# Shaping a minibinder against a secretion system sorting domain

A cysteine sits on a β-strand of the binding site, beside a valine and a histidine and close to a short, polar turn. The target is a secretion system C-terminal sorting domain-containing protein from the Bacteroidota/Chlorobiota group.

Target sequence: MILTAATEIKKNIKPGFCLEQNDPNPFKKRTIIKINLPHRTRMTVIITNTYGKVIDKMIENTKDAGTYELEFIAEELPFGTYFCHVVADSFCESKEMELTK

Starting 80-residue minibinder: SFRKELEEAAKKILELFEEHRLSEAREVIMEAVKSFSEKEKEEFFNAFKEALEEEAKRDPDKKELSEFHIDMLKNVIFAQ

The predicted pose of the binder on its target:
Amino acid sequence: MILTAATEIKKNIKPGFCLEQNDPNPFKKRTIIKINLPHRTRMTVIITNTYGKVIDKMIENTKDAGTYELEFIAEELPFGTYFCHVVADSFCESKEMELTK
Amino acid sequence: SFRKELEEAAKKILELFEEHRLSEAREVIMEAVKSFSEKEKEEFFNAFKEALEEEAKRDPDKKELSEFHIDMLKNVIFAQ
Repeated sequence: MILTAATEIKKNIKPGFCLEQNDPNPFKKRTIIKINLPHRTRMTVIITNTYGKVIDKMIENTKDAGTYELEFIAEELPFGTYFCHVVADSFCESKEMELTK
Repeated sequence: SFRKELEEAAKKILELFEEHRLSEAREVIMEAVKSFSEKEKEEFFNAFKEALEEEAKRDPDKKELSEFHIDMLKNVIFAQ
């Protein structure tokens, strides 16, 4: 059973789009993904395994400018590599995340 | 040649998608279409979209990722 929770926290507005490396990484159960939007835009954030299967669609809507902290909770997922993918306007980024024992 | 260069760009974009290297894929897409007319952008997008949709038919587990890549292509190719 996969249990995920995404918590959005709007904070300081920064000048550019950014997807930070998840912290902690590697992670054992939960990790924080930080994304900055410099202006209001539609954002899609998905988590995939290495084979391209979408595990979670954390965000798929329009968000105001701000910094967002998304908590990914990997309940009962296989240990290994996962990817966080973001598309917002023409900004596109992926970060590799490692789930360990 | 021009057509061969376009085919090489398309192949590189697909490789970067498979390797989960979206920011690099974005750069290749932008460079490939920077001199295209709007009609050429539409033709490129539609051909690439069809290729991704066919892959999704062959591997349904990749359907949502293919949709994500198509959305990315649209955003990058037709950026303002």

The binder lays its fourth helix across the target's strands, while its second helix meets the stretch around target Cys92. All structures and binding outcomes here are computed predictions of the interface, with no experiment behind them.

## Met72Arg

Swapping in Met72Arg is predicted to leave a far weaker binder. Met72, on the binder's fourth helix, rests against target Val87 and Cys92, and with arginine there the complex cannot be modelled reliably. This nonpolar patch probably has no good way to accommodate a charge. The starting design remains the current lead.

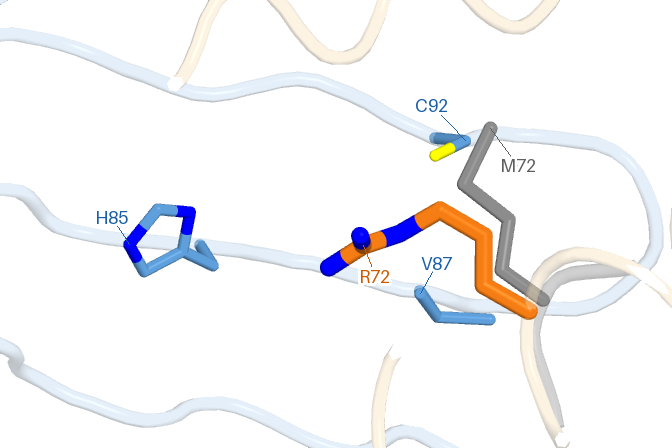
Met72Arg, with the old side chain in gray, the new one in orange, and target His85, Val87 and Cys92 in blue. In every panel, a dashed line is a polar contact in that particular model; a bond that most other predictions lack is treated as absent in the text.

## Arg26His

Following Arg26His, predicted binding is reduced. From the binder's second helix, Arg26 hydrogen-bonds to the backbone of target Ser90 and leans on Cys92. Histidine keeps the bond but loses the cysteine contact, although that need not be the cause of the decline. Arginine stays.

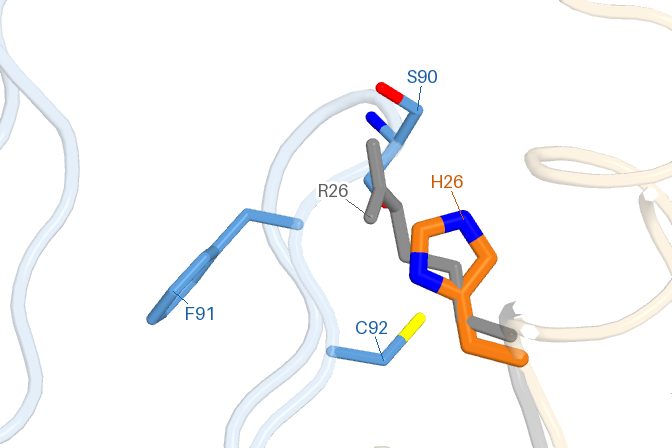
Arg26His beside target Ser90, Phe91 and Cys92.

## Leu22Phe, Phe68Tyr and Asp71Phe

With Leu22Phe, Phe68Tyr and Asp71Phe, the modelled complex seems far more loosely bound. In the current lead, binder Leu22 touches target His85, Cys92 and Glu93, and binder Phe68 spreads over target Thr44, Ile46, His85, Val86 and Val87. Binder Asp71 only grazes the sheet. The variant has no dependable placement, perhaps because of the added bulk, but no single substitution can be blamed. None is kept.

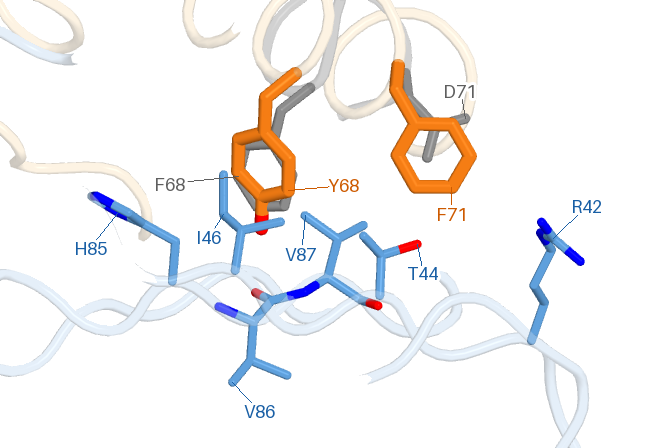
Phe68Tyr and Asp71Phe over target Arg42, Thr44, Ile46, His85 and Val87.

## Asp61Glu, Glu64Asp and Leu65Asn

The predicted effect of Asp61Glu, Glu64Asp and Leu65Asn, judged against the current lead, is neutral. Binder loop position 61 stays marginal. On the fourth helix, Asp64 retains the contact with target Val54 and adds a salt bridge to Lys57, while binder Asn65 stays against target Gly52 and gains a hydrogen bond to its backbone. These polar contacts bring no net benefit, and the variant is set aside.

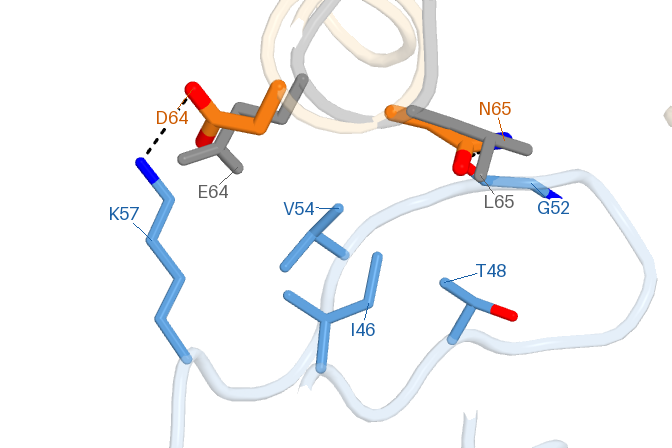
Leu65Asn and Glu64Asp near target Gly52, Val54 and Lys57.

## Leu22Met, Lys62Ile and Val76Ile

Introducing Leu22Met, Lys62Ile and Val76Ile is expected to give a weaker binder. On the second helix, Met22 trades target His85 for Ser94 while keeping Cys92 and Glu93. Binder Ile62 settles against target Gly52, which the lysine only brushed, and binder position 76 remains peripheral. A poorer fit of the flexible methionine is plausible, but its effect is not isolated. The current lead stands.

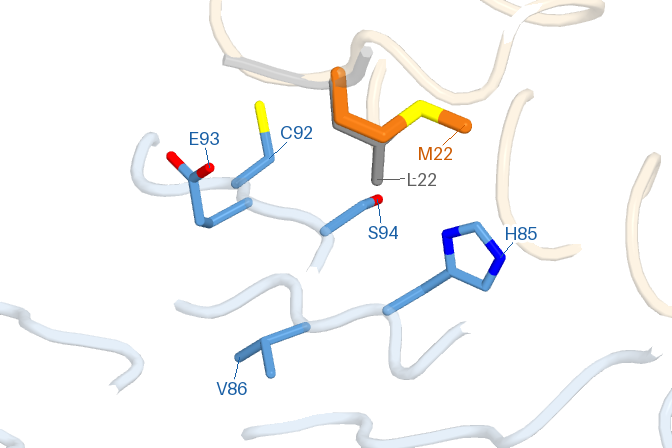
Leu22Met among target His85, Cys92, Glu93 and Ser94.

## His20Phe, Arg26Lys and Glu64Gly

After His20Phe, Arg26Lys and Glu64Gly, computed binding is essentially unaltered. In a binder loop, Phe20 keeps the histidine's contacts with target Phe83 and His85 and adds Thr50, suggesting that either ring suits this spot. Binder Lys26 preserves the bond to target Ser90 and lies against that residue instead of Cys92. Binder Gly64 all but lets go of target Val54. The set is tolerated but not adopted.

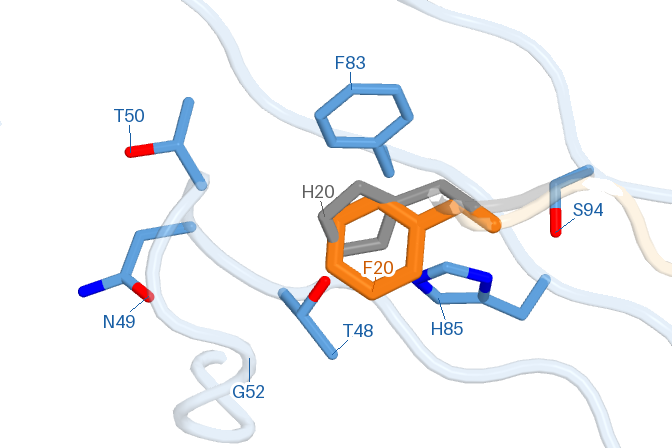
His20Phe next to target Thr50, Phe83 and His85.

## Asp71Glu

With Asp71Glu, the predicted complex seems more tightly bound. The aspartate on the binder's fourth helix hardly reaches target Thr44 and Val87. Glutamate, one methylene longer, forms a salt bridge with target Arg42, hydrogen-bonds to Thr44 and lies against Val87, although binder Met72 loses its own contact with that valine. Since the charge is unchanged, reach is the likely explanation. This variant becomes the current lead.

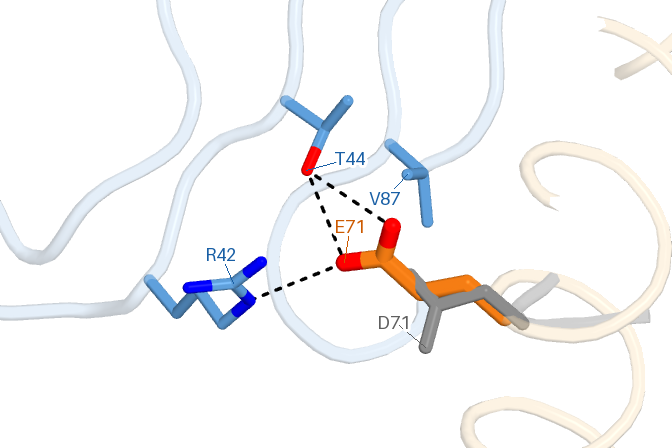
Asp71Glu facing target Arg42, Thr44 and Val87.

## Glu64Ile, Glu71Gln and Asn75Leu

The effect of Glu64Ile, Glu71Gln and Asn75Leu is a large reduction in predicted binding. Binder Ile64 still meets target Val54. Binder Gln71 holds on to target Thr44 and Val87 but, being neutral, gives up the salt bridge to Arg42. A turn further along the helix, Leu75 touches target Asp89 without the asparagine's hydrogen bond to its backbone.

The lost polar contacts probably matter, though their shares cannot be separated. Elsewhere, binder His20 gains a bond to the backbone of target Thr50 and binder Met72 regains target Val87, without rescuing the variant. It is dropped.

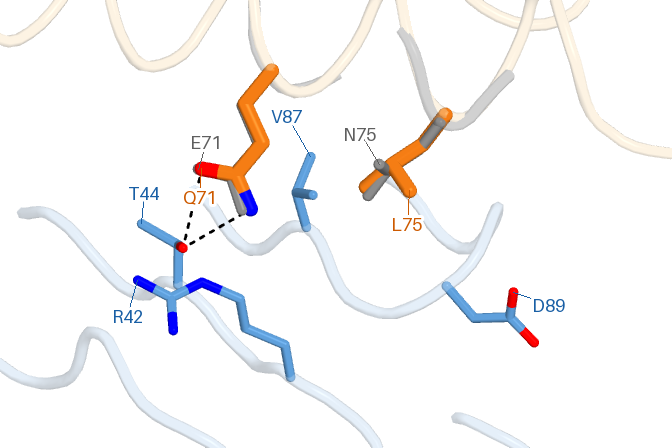
Glu71Gln and Asn75Leu with target Arg42, Thr44, Val87 and Asp89.

## Phe68Ile

Swapping in Phe68Ile is predicted to weaken binding greatly. On the fourth helix, isoleucine still reaches target Thr44 and Ile46 but no longer covers His85, Val86 or Val87. Other contacts rearrange, and binder Glu71 loses its hydrogen bond to target Thr44. Hydrophobicity alone appears insufficient here, as it seems to take a broad, flat ring to span the neighbouring strands. Phenylalanine is retained.

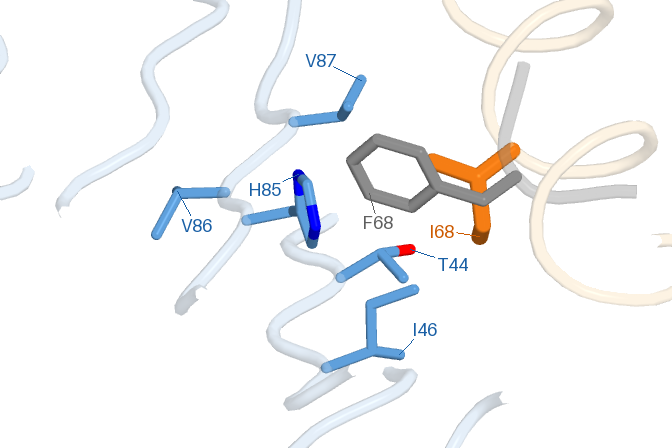
Phe68Ile above target Thr44, Ile46, His85, Val86 and Val87.

## Pro60Gly, Lys62Leu and His69Asn

Following Pro60Gly, Lys62Leu and His69Asn, modelled binding is about the same. Binder positions 60, in a loop, and 69, on the fourth helix, have no lasting contact with the target before or after. Binder Leu62 makes fuller contact with target Gly52 than the lysine does, but neither this nor the shifts elsewhere yield an advantage. The substitutions are not carried forward.

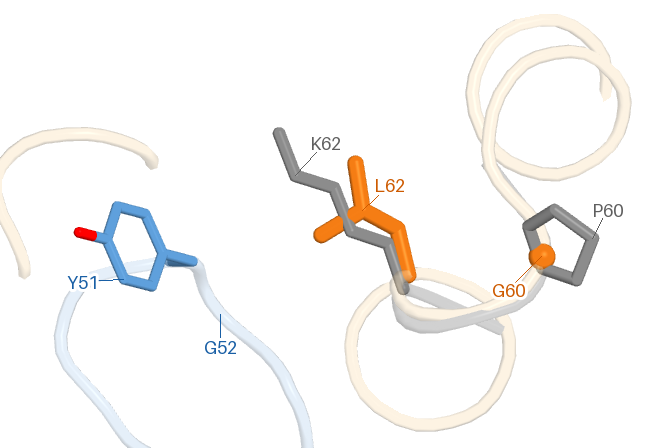
Lys62Leu and Pro60Gly with target Tyr51 and Gly52.

## Glu64Phe

With Glu64Phe, the computed complex seems more loosely bound. The ring keeps the glutamate's contact with target Val54 and also lies against Lys57, so touching more is not necessarily better. An acid may suit the nearby lysine, but glycine was tolerated here alongside other substitutions, which points to aromatic bulk as a possible problem. The binder keeps Glu64.

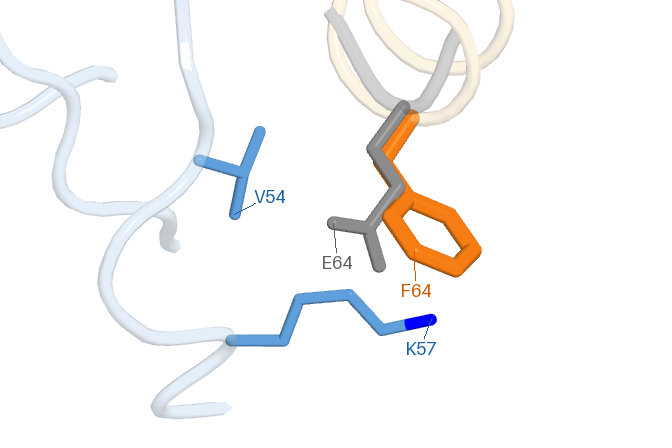
Glu64Phe alongside target Val54 and Lys57.

## Phe68Asn

Against the current lead, Phe68Asn brings a large reduction in expected binding. The small, polar asparagine sustains none of the ring's contacts with the sheet. Binder Glu71 also comes away from target Val87, and binder Leu22 from target Ser94. Taken with the isoleucine result, this suggests that the phenylalanine seats the helix for its neighbours as well. The variant is discarded.

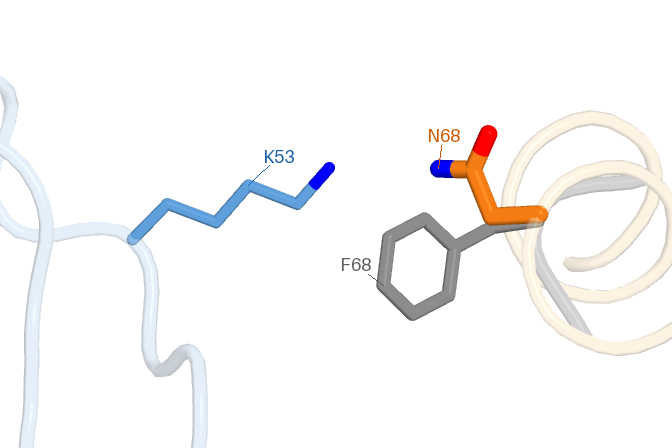
Phe68Asn, with the old binder laid onto the new pose and target Lys53 drawn.

## Leu65Thr

Introducing Leu65Thr is predicted to make a stronger binder. Leucine, early in the fourth helix, simply rests on target Gly52, whereas threonine hydrogen-bonds to that residue's backbone. Binder His20 also engages target Thr50 and binder Arg26 meets target Cys92, while binder Glu71 slips off target Val87.

A small polar side chain seems well matched to the accessible backbone of a loop glycine. Asparagine also bonded there in a variant that gained nothing, so threonine's shape or the accompanying shifts may count too. Thr65 joins Glu71 in the current lead.

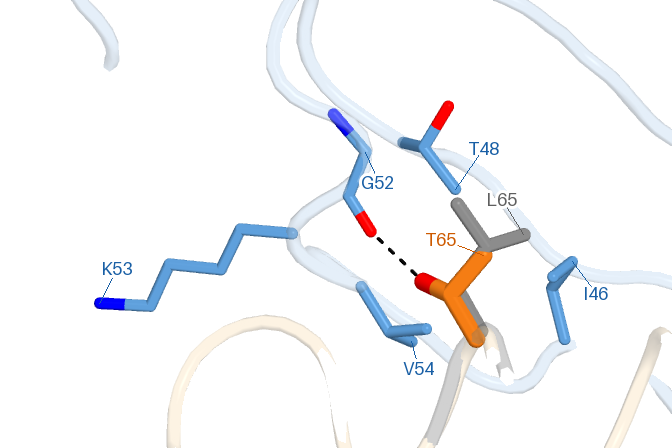
Leu65Thr beside target Gly52, Lys53 and Val54.

## Arg26Gly, Met30Arg and Met72Val

After Arg26Gly, Met30Arg and Met72Val, predicted binding is enhanced. Binder Gly26 gives up the hydrogen bond to the backbone of target Ser90 and only skims Cys92. One turn along the second helix, Arg30 takes over that bond from a position where methionine made no persistent contact. Binder Val72 offers target Val87 and Cys92 a more compact nonpolar partner.

Meanwhile binder Ser23 gains contact with target Glu93, binder Glu71 and Asn75 close onto target Val87, and binder Leu22 leaves target His85. Smaller side chains may let the helices settle better, but the credit belongs to the set. All three enter the current lead.

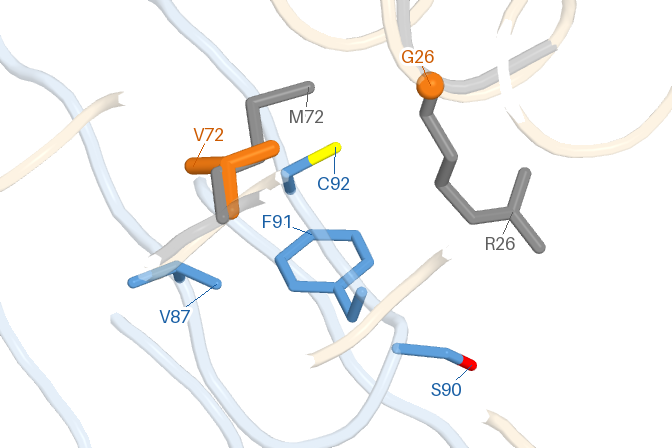
Met72Val and Arg26Gly around target Val87, Ser90, Phe91 and Cys92.

## Ser23Glu

With Ser23Glu, the modelled complex seems just as tightly bound. Both side chains, on the binder's second helix, touch target Glu93, but glutamate brings a like charge close to it. Any repulsion is apparently small or offset, perhaps through screening by solvent. Serine stays.

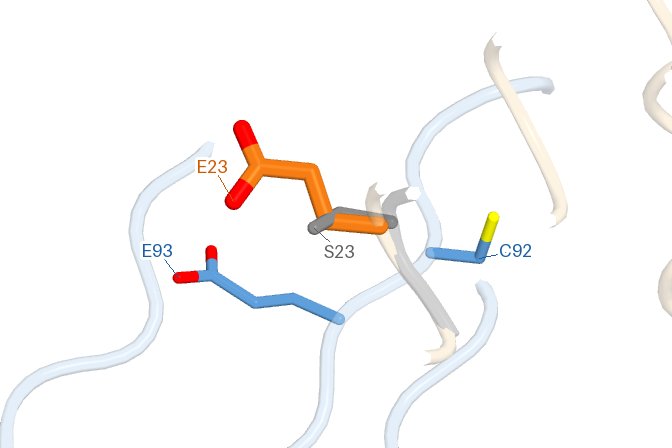
Ser23Glu near target Cys92 and Glu93.

## Glu7Leu

The computed effect of Glu7Leu on binding is neutral. This position lies on the binder's first helix, and neither side chain engages the target, which fits the unchanged outcome. The substitution is not kept.

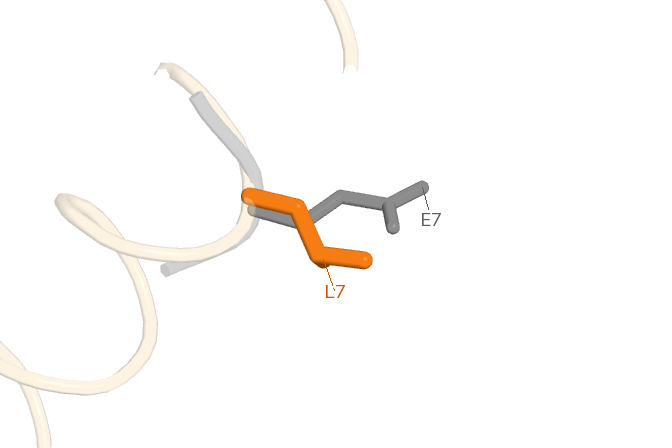
Glu7Leu, with no target residue close enough to draw.

## Gln80Asn

Swapping in Gln80Asn is expected to leave an equally good binder. It shortens an amide side chain at the binder's C-terminus, which has no consistent contact with the target in either form. The current lead is unchanged.

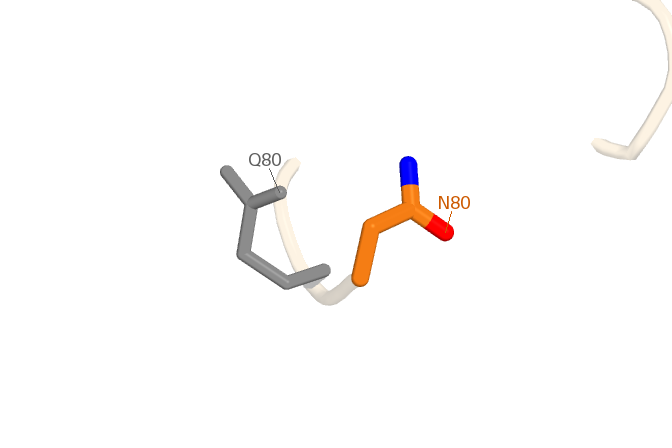
Gln80Asn, too far from the target for any of its residues to appear.

## What this target wants from a binder

The best design carries Arg26Gly, Met30Arg, Leu65Thr, Asp71Glu and Met72Val. Its interface is modelled with confidence, and its predicted binding is far better than that of the starting design.

Final sequence: SFRKELEEAAKKILELFEEHRLSEAGEVIREAVKSFSEKEKEEFFNAFKEALEEEAKRDPDKKETSEFHIEVLKNVIFAQ

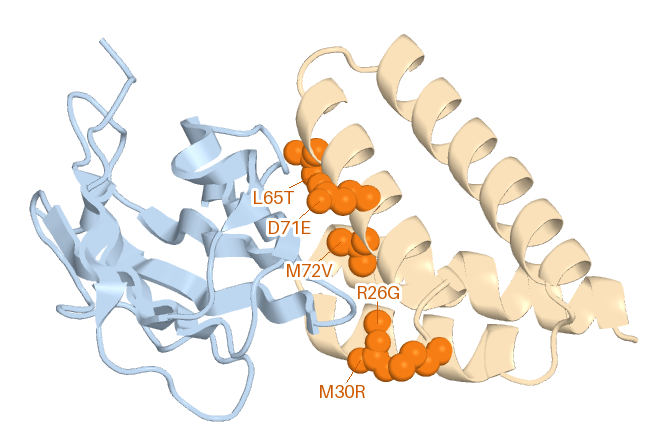
The final complex, with the target in pale blue, the binder in pale orange and the side chains that differ from the start as orange spheres.

The predictions favor a nonpolar centre, with phenylalanine at binder position 68 spanning the strands from target Thr44 and Ile46 to His85 and Val87. Beside it, they favor valine or methionine at binder position 72 and, less certainly, leucine at 22, both against target Cys92.

Around that centre, they favor polar side chains of suitable reach. The clearest cases are binder Glu71, pairing with target Arg42 and Thr44, and binder Thr65, bonding to the backbone of target Gly52. Binder His20, Arg30 and Asn75 bond to the target backbone at Thr50, Ser90 and Asp89 respectively, though none is tested alone.

The predictions argue against losing the ring at binder position 68, and against arginine at 72, phenylalanine at 64 or histidine at 26. Variants that enlarge positions 22, 68 and 71 together, or remove both the charge at 71 and the amide at 75, also fare badly. The substitutions tried away from the interface leave predicted binding much as it is.